Interviewer: Which surface of the target does this antibody Fv cover?

Designer: A largely hydrophobic sheet face and its neighboring loops and helices on Cas2, a CRISPR-associated endoribonuclease from Actinomycetes. All structures and binding effects here are computed, not measured.

Interviewer: The target sequence is: MADDPMWCLVMFDLPVETKKQRREATRFRHDLLDWGFSMVQFSVYVKYWPTGGQDHATLRAIKTHLPEGGQVRMLALTDRQWATGLRFENAKPRKEAGSPEQLMIF

The starting Fv is: VH: EVQLVQSGAEVKKPGESLKISCKGSGYDSPVVLYGWVRQMPGKGLEWMGVIIPVLDDARYSPSFQGQVTISADKSISTAYLQWSSLKASDTAMYYCARWVLEVDSSGKYILKEVWGKGTTVTVSS VL: QSVLTQPPSASGTPGQRVTISCSGSSSNIGEFEVYWYQQLPGTAPKLFIYRNNERASGVPDRFSGSKSGTSASLAISGLRSEDEADYYCAAADASSKTYVFGTGTKVTVL

A model of the two together, with the target as the first chain:
């Protein structure tokens, strides 16, 4: 049974001083696209799981394909964590509830 | 169409500090970005940087790194642009923009973009 | 490098087609999606085209975008006086690790 829908954000700053570093940065971006992420800003990618739950295969793929150097940060939030932990001006809280997902930072 | 509300025009002297604001209505997605764009008088648009409030992390264009601070307060849906010491060359119009990424029932991403009307900053002796 | 180059101006009479080019490199337009903004005099920019060729909500279908290699193009068919504005392309740029705007094109309706 799926939990609440989940957002996953991947944000990175990778070295690009050498030809190898540039290739690896470009490859990592393409890997994220192949894994179903969409770019929302330079080096910021997002994926939404409408059926919820942790996508362990995708998270493991990211972890095992990290480029050398730089920083890669990852945040996973369910809609419930967002609705219950934050107040949006003029927004209604979401009614659906599920298990909270923990913040993950690489 | 909802617009972001930016703080009013500023007239400053070189060396003074300044913090301008950009406030929007609420939203129901954690994927929200605020960006700042400079437009010097008679010139084109310049990307300054972006913040994703849920990550509390700002990224800057190289020419603005170390020159300004971008911050946000997600509890009041407000982004900020701040100088510790203004220069005459900071005289410009400063636009704030917000992107909210939502997903419709079919799984399609929808990017909702809104701009403020701008804040004029004048720095002169 | 970190510059998207546009012609400084373009003009046409009402009803004509005007095309605005945006020239980049493999580190920006060659790798990333292109966006187009309209800026009417004295107003904030407004997104017109996203993801190379998708029209934003409320944008007339006489505006179209395209991308080929490291260049992009905005076309305005059936030019109208209200189209007189500045137009900017934009894209991410991997070499500078930032988002960049083009140099801008002033469209004049004669």

Numbering is sequential along each chain, and binder residues carry VH or VL. VH Asp28 only grazes target Trp82, Phe88 and Arg94. Is predicted binding tighter, looser or the same with VH Asp28Asn?

Designer: About the same, so the parent, our best design so far, stays. The pose shifts and the asparagine just brushes target Trp82, suggesting the charge matters little.

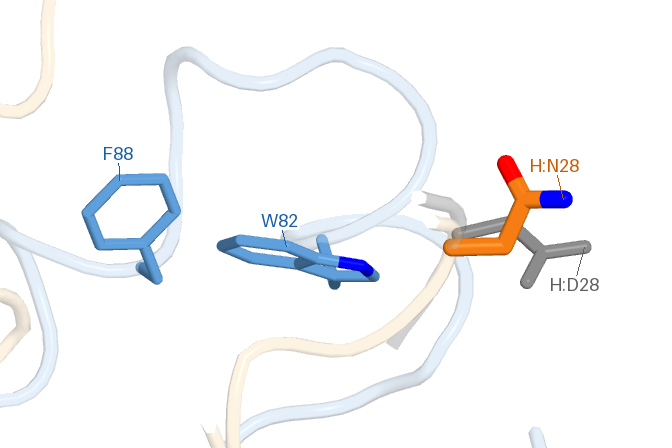
VH Asp28Asn, with the old side chain gray, the new one orange, and target Trp82 and Phe88 blue. Only one of the repeated predictions is pictured each time, with dashes for its possible hydrogen bonds; the text counts only contacts that most of the models share.

Interviewer: VH Ser29 makes only glancing contacts, VH Val50 meets target Gln41, and VL Lys97 forms a salt bridge with target Asp13. Does binding survive VH Ser29Phe/Val50Gln with VL Lys97Tyr intact?

Designer: No, it is predicted to weaken. The tyrosine keeps the lysine's hydrogen bond to the target Leu14 backbone but loses the salt bridge, and the shifted pose takes VH Pro30 and Val31 off target Trp7. Either loss could contribute.

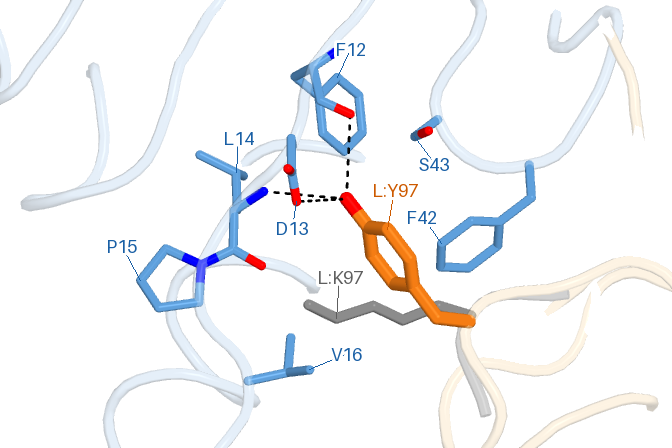
VL Lys97Tyr beside target Asp13, Leu14, Val16 and Phe42.

Interviewer: VH Leu33 rests on target Gln41, VH Ile52 on target Val44, and VL Phe32 on target Arg29, Met39 and Phe42. Does VH Leu33Pro/Ile52Phe with VL Phe32Tyr retain less affinity than the parent?

Designer: Yes, far less is predicted, and no reliable pose emerges. Proline may distort the backbone or phenylalanine may crowd the sheet, but their effects can't be separated.

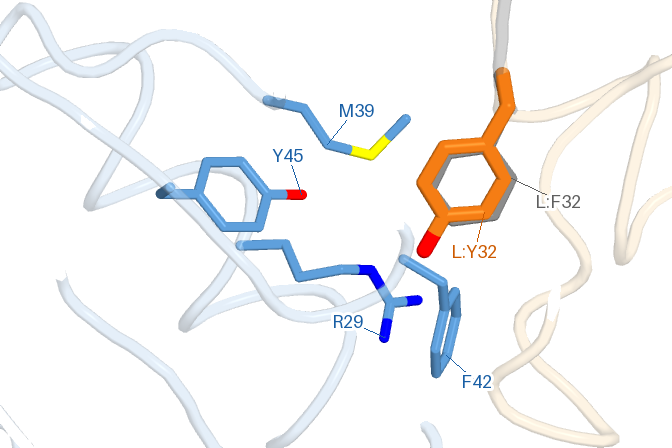
VL Phe32Tyr overlaid on the parent's pose, near target Arg29, Met39 and Phe42.

Interviewer: Is binding impaired by VH Asp28Phe/Ile52Thr with VL Phe32Tyr? These replace the peripheral aspartate, the isoleucine on target Val44 and the ring against target Phe42.

Designer: No, predicted binding is roughly preserved, and the parent stays. The threonine hydrogen-bonds to target Gln41 and the tyrosine keeps the old ring's partners. New hydrogen bonds from VL Glu31 may offset a lost salt bridge between VH Asp57 and target Arg73. Since the tyrosine is tolerated here, the previous variant's trouble more likely lies in VH.

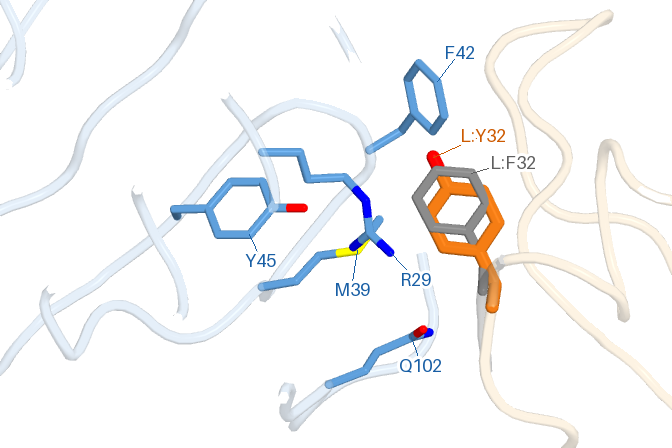
VL Phe32Tyr among target Arg29, Met39, Phe42 and Tyr45.

Interviewer: Is VH Leu33Arg alone, replacing the leucine against target Gln41, an improvement or a regression?

Designer: A large predicted regression, with no trustworthy pose to inspect. A long, charged side chain probably fits poorly where the leucine meets the sheet.

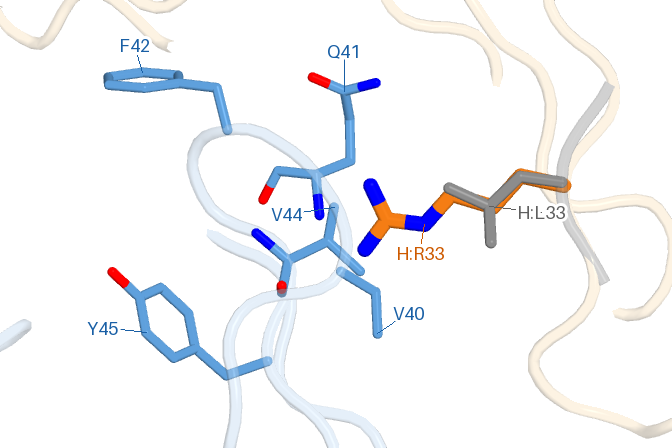
VH Leu33Arg overlaid on the parent's pose, near target Val40, Gln41 and Val44.

Interviewer: VH Pro30 lies against target Trp7 and Trp82, VH Val50 meets target Gln41, and VL Lys97 pairs with target Asp13. What is the verdict on VH Pro30Tyr/Val50Arg with VL Lys97Pro?

Designer: Much looser, by prediction, and the binder can't be placed with confidence. Two compact residues become bulky and a paired charge disappears, so there are several plausible causes.

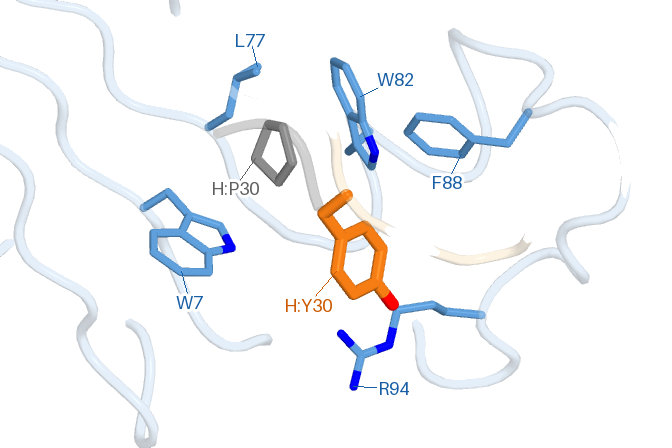
VH Pro30Tyr overlaid on the parent's pose, near target Trp7, Leu77 and Trp82.

Interviewer: VL Thr98 hardly reaches target Phe42. Does binding survive VL Thr98Ser?

Designer: Yes, it is expected to remain about intact, and the parent is kept. Serine makes the same faint contact, so the threonine's methyl group seems dispensable.

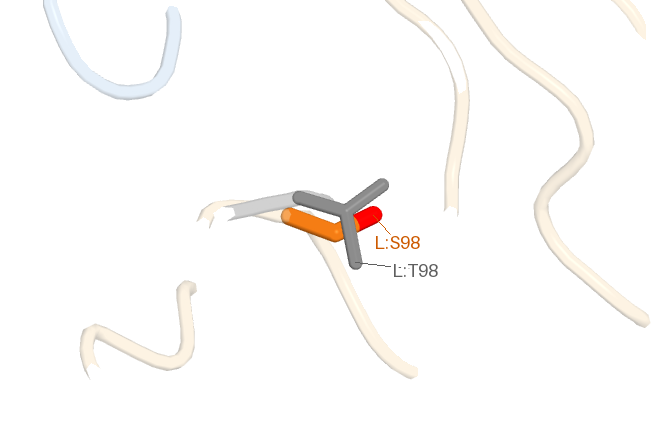
VL Thr98Ser, with no target residue close enough to draw.

Interviewer: VH Gly26 skims target Glu89, VH Tyr27 leans on target Trp82, and VH Val54 touches target Leu75 and Trp82. Does VH Gly26Asp/Tyr27Met/Val54Ser hold less affinity than the parent?

Designer: Yes, less in the prediction. None of the new residues keeps a steady contact, and as the pose shifts, VH Asp57 loses its salt bridge. Removing hydrophobic cover around target Trp82 is a likely cost.

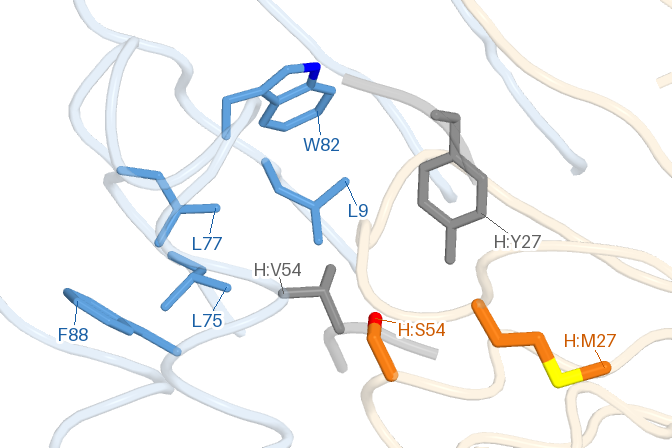
VH Tyr27Met/Val54Ser near target Leu75, Leu77 and Trp82.

Interviewer: VH Ser29 brushes the two target tryptophans that VH Pro30 rests on. VH Tyr109 contacts target Trp7 and Tyr48, hydrogen-bonding to the latter's backbone. Is binding impaired by VH Ser29Pro/Pro30Asn/Tyr109Arg?

Designer: Yes, modelled binding is impaired. The arginine keeps both aromatic neighbors and adds a salt bridge to target Asp79. However, the pose moves, the asparagine only grazes target Trp82, and VH Val31 leaves target Trp7 and Val46. The lost packing may outweigh the new charge pair.

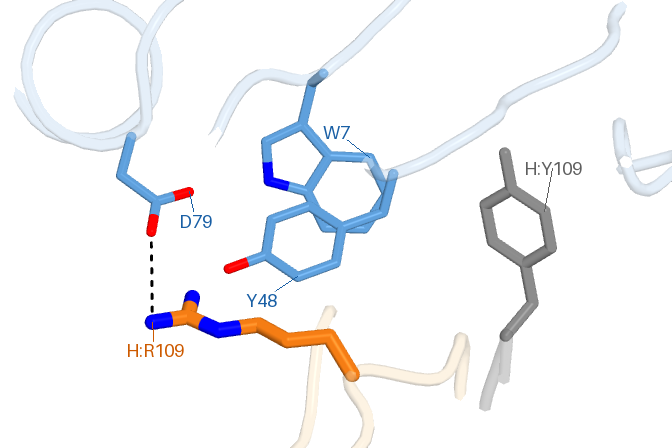
VH Tyr109Arg near target Trp7, Tyr48 and Asp79, with the parent overlaid on the new pose.

Interviewer: VH Val103 and Tyr109 both contact target Trp7 and Tyr48, while VL Tyr99 scarcely meets target Gln41. Is VH Val103Leu/Tyr109Val with VL Tyr99Glu an improvement or a regression?

Designer: A predicted improvement, and it becomes the parent. The leucine keeps both aromatic partners, and the valine keeps target Trp7. The glutamate settles against target Gln41 and hydrogen-bonds to the target Phe42 backbone. In the shifted pose, VH Leu101 and Leu111 reach target Val40. A closer fit along that stretch may explain the gain, though no single mutation can take the credit.

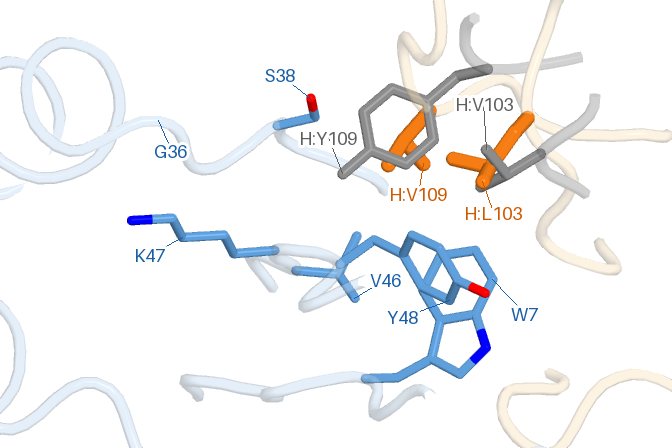
VH Val103Leu/Tyr109Val near target Trp7, Ser38 and Tyr48.

Interviewer: VH Leu101 now touches target Trp7, Val40 and Val46. Is VH Leu101Ala tighter, looser or the same?

Designer: Tighter, as computed, and it is carried forward. Alanine keeps only target Trp7, but VH Val31 regains a contact with target Val46 that the previous variant gives up. The smaller side chain probably lets the neighboring loop settle onto the sheet.

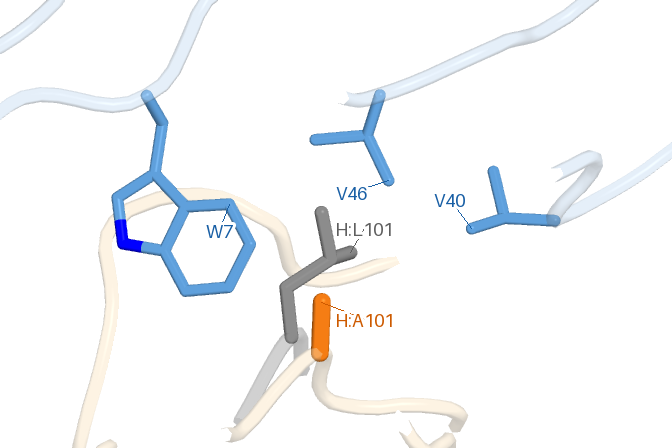
VH Leu101Ala beside target Trp7, Val40 and Val46.

Interviewer: In this parent, VH Ser29 lightly touches target Trp7 and Trp82. Does binding survive VH Ser29Ala?

Designer: Yes, predicted binding is about unchanged, so the parent stands. Alanine just skims target Trp82, and the hydroxyl appears to add little.

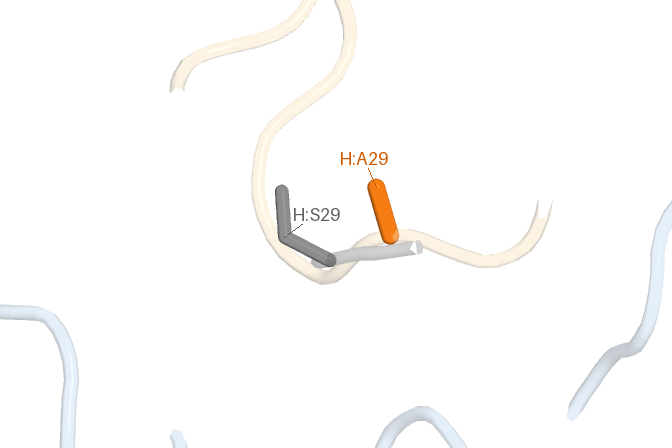
VH Ser29Ala with the parent overlaid on the new pose and no target residue near enough to draw.

Interviewer: VH Pro30 contacts target Trp7, Leu77 and Trp82, VH Ile52 covers target Met11 and Val44, and VH Leu103 meets target Trp7 and Tyr48. Does VH Pro30Glu/Ile52Trp/Leu103Gln retain less affinity?

Designer: Yes, far less is predicted. The glutamine keeps the leucine's partners and the tryptophan adds target Leu9 and Val40, but the pose shifts and the glutamate only brushes target Leu77. Charge likely suits that hydrophobic patch poorly, and the large ring may displace the binder despite touching more residues.

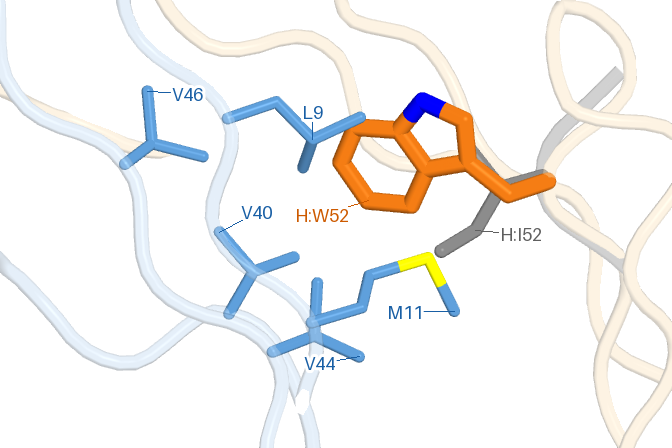
VH Ile52Trp against target Leu9, Met11, Val40 and Val44.

Interviewer: VH Asp28 now has no stable contact, VH Asp57 touches target Met11 and pairs with target Arg73, and VH Trp99 grazes target Gln41. Is binding impaired by VH Asp28Ser/Asp57Glu/Trp99Tyr?

Designer: No, it is about preserved in the prediction, and the parent stays. Glutamate keeps the salt bridge while losing target Met11, and neither serine nor tyrosine engages steadily. Either acid seems able to serve target Arg73.

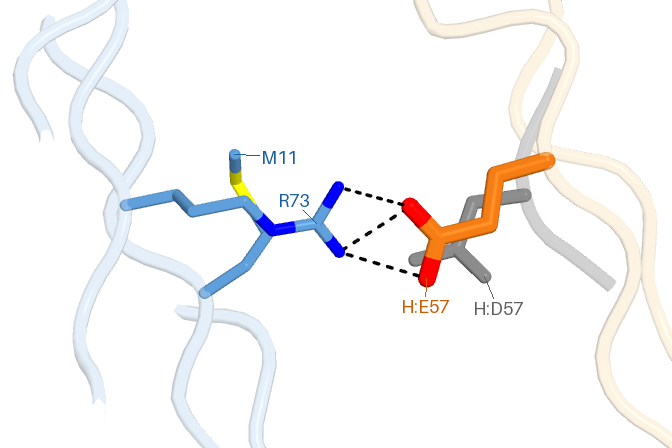
VH Asp57Glu beside target Met11 and Arg73.

Interviewer: Which design comes out best overall?

Designer: The one carrying VH Leu101Ala/Val103Leu/Tyr109Val and VL Tyr99Glu. Its predicted binding is far better than the starting design's, with moderate confidence in the modelled interface.

Its sequence is: VH: EVQLVQSGAEVKKPGESLKISCKGSGYDSPVVLYGWVRQMPGKGLEWMGVIIPVLDDARYSPSFQGQVTISADKSISTAYLQWSSLKASDTAMYYCARWVAELDSSGKVILKEVWGKGTTVTVSS VL: QSVLTQPPSASGTPGQRVTISCSGSSSNIGEFEVYWYQQLPGTAPKLFIYRNNERASGVPDRFSGSKSGTSASLAISGLRSEDEADYYCAAADASSKTEVFGTGTKVTVL

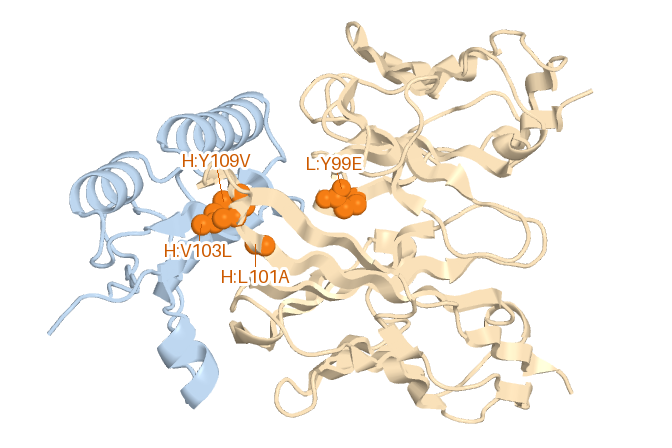
The whole final complex, with Cas2 pale blue, the binder pale orange and the mutated side chains as orange spheres.

Interviewer: What does this target want from a binder?

Designer: The predictions favor compact hydrophobic side chains over the sheet: VH Pro30, Val31 and Val54 around target Trp7 and Trp82, VH Leu33 on target Val40 and Gln41, and VH Ile52 and Leu55 by target Met11. Beside target Trp7, they prefer alanine to leucine at VH 101, alongside VH Leu103 and Val109. An aromatic ring at VL 32 covers target Met39 and Phe42.

Polar contacts complete the modelled site, with an acid at VH 57 for target Arg73, VL Lys97 for target Asp13, and VL Glu99 for the target Phe42 backbone. VH 28 and VL 98 appear tolerant of change.

The clearest thing to avoid is arginine at VH 33. With less certainty, because those mutations come in groups, the predictions also disfavor replacing VH Pro30, VH Val50 or VL Lys97, putting large rings at VH 52, and stripping hydrophobic cover from target Trp82.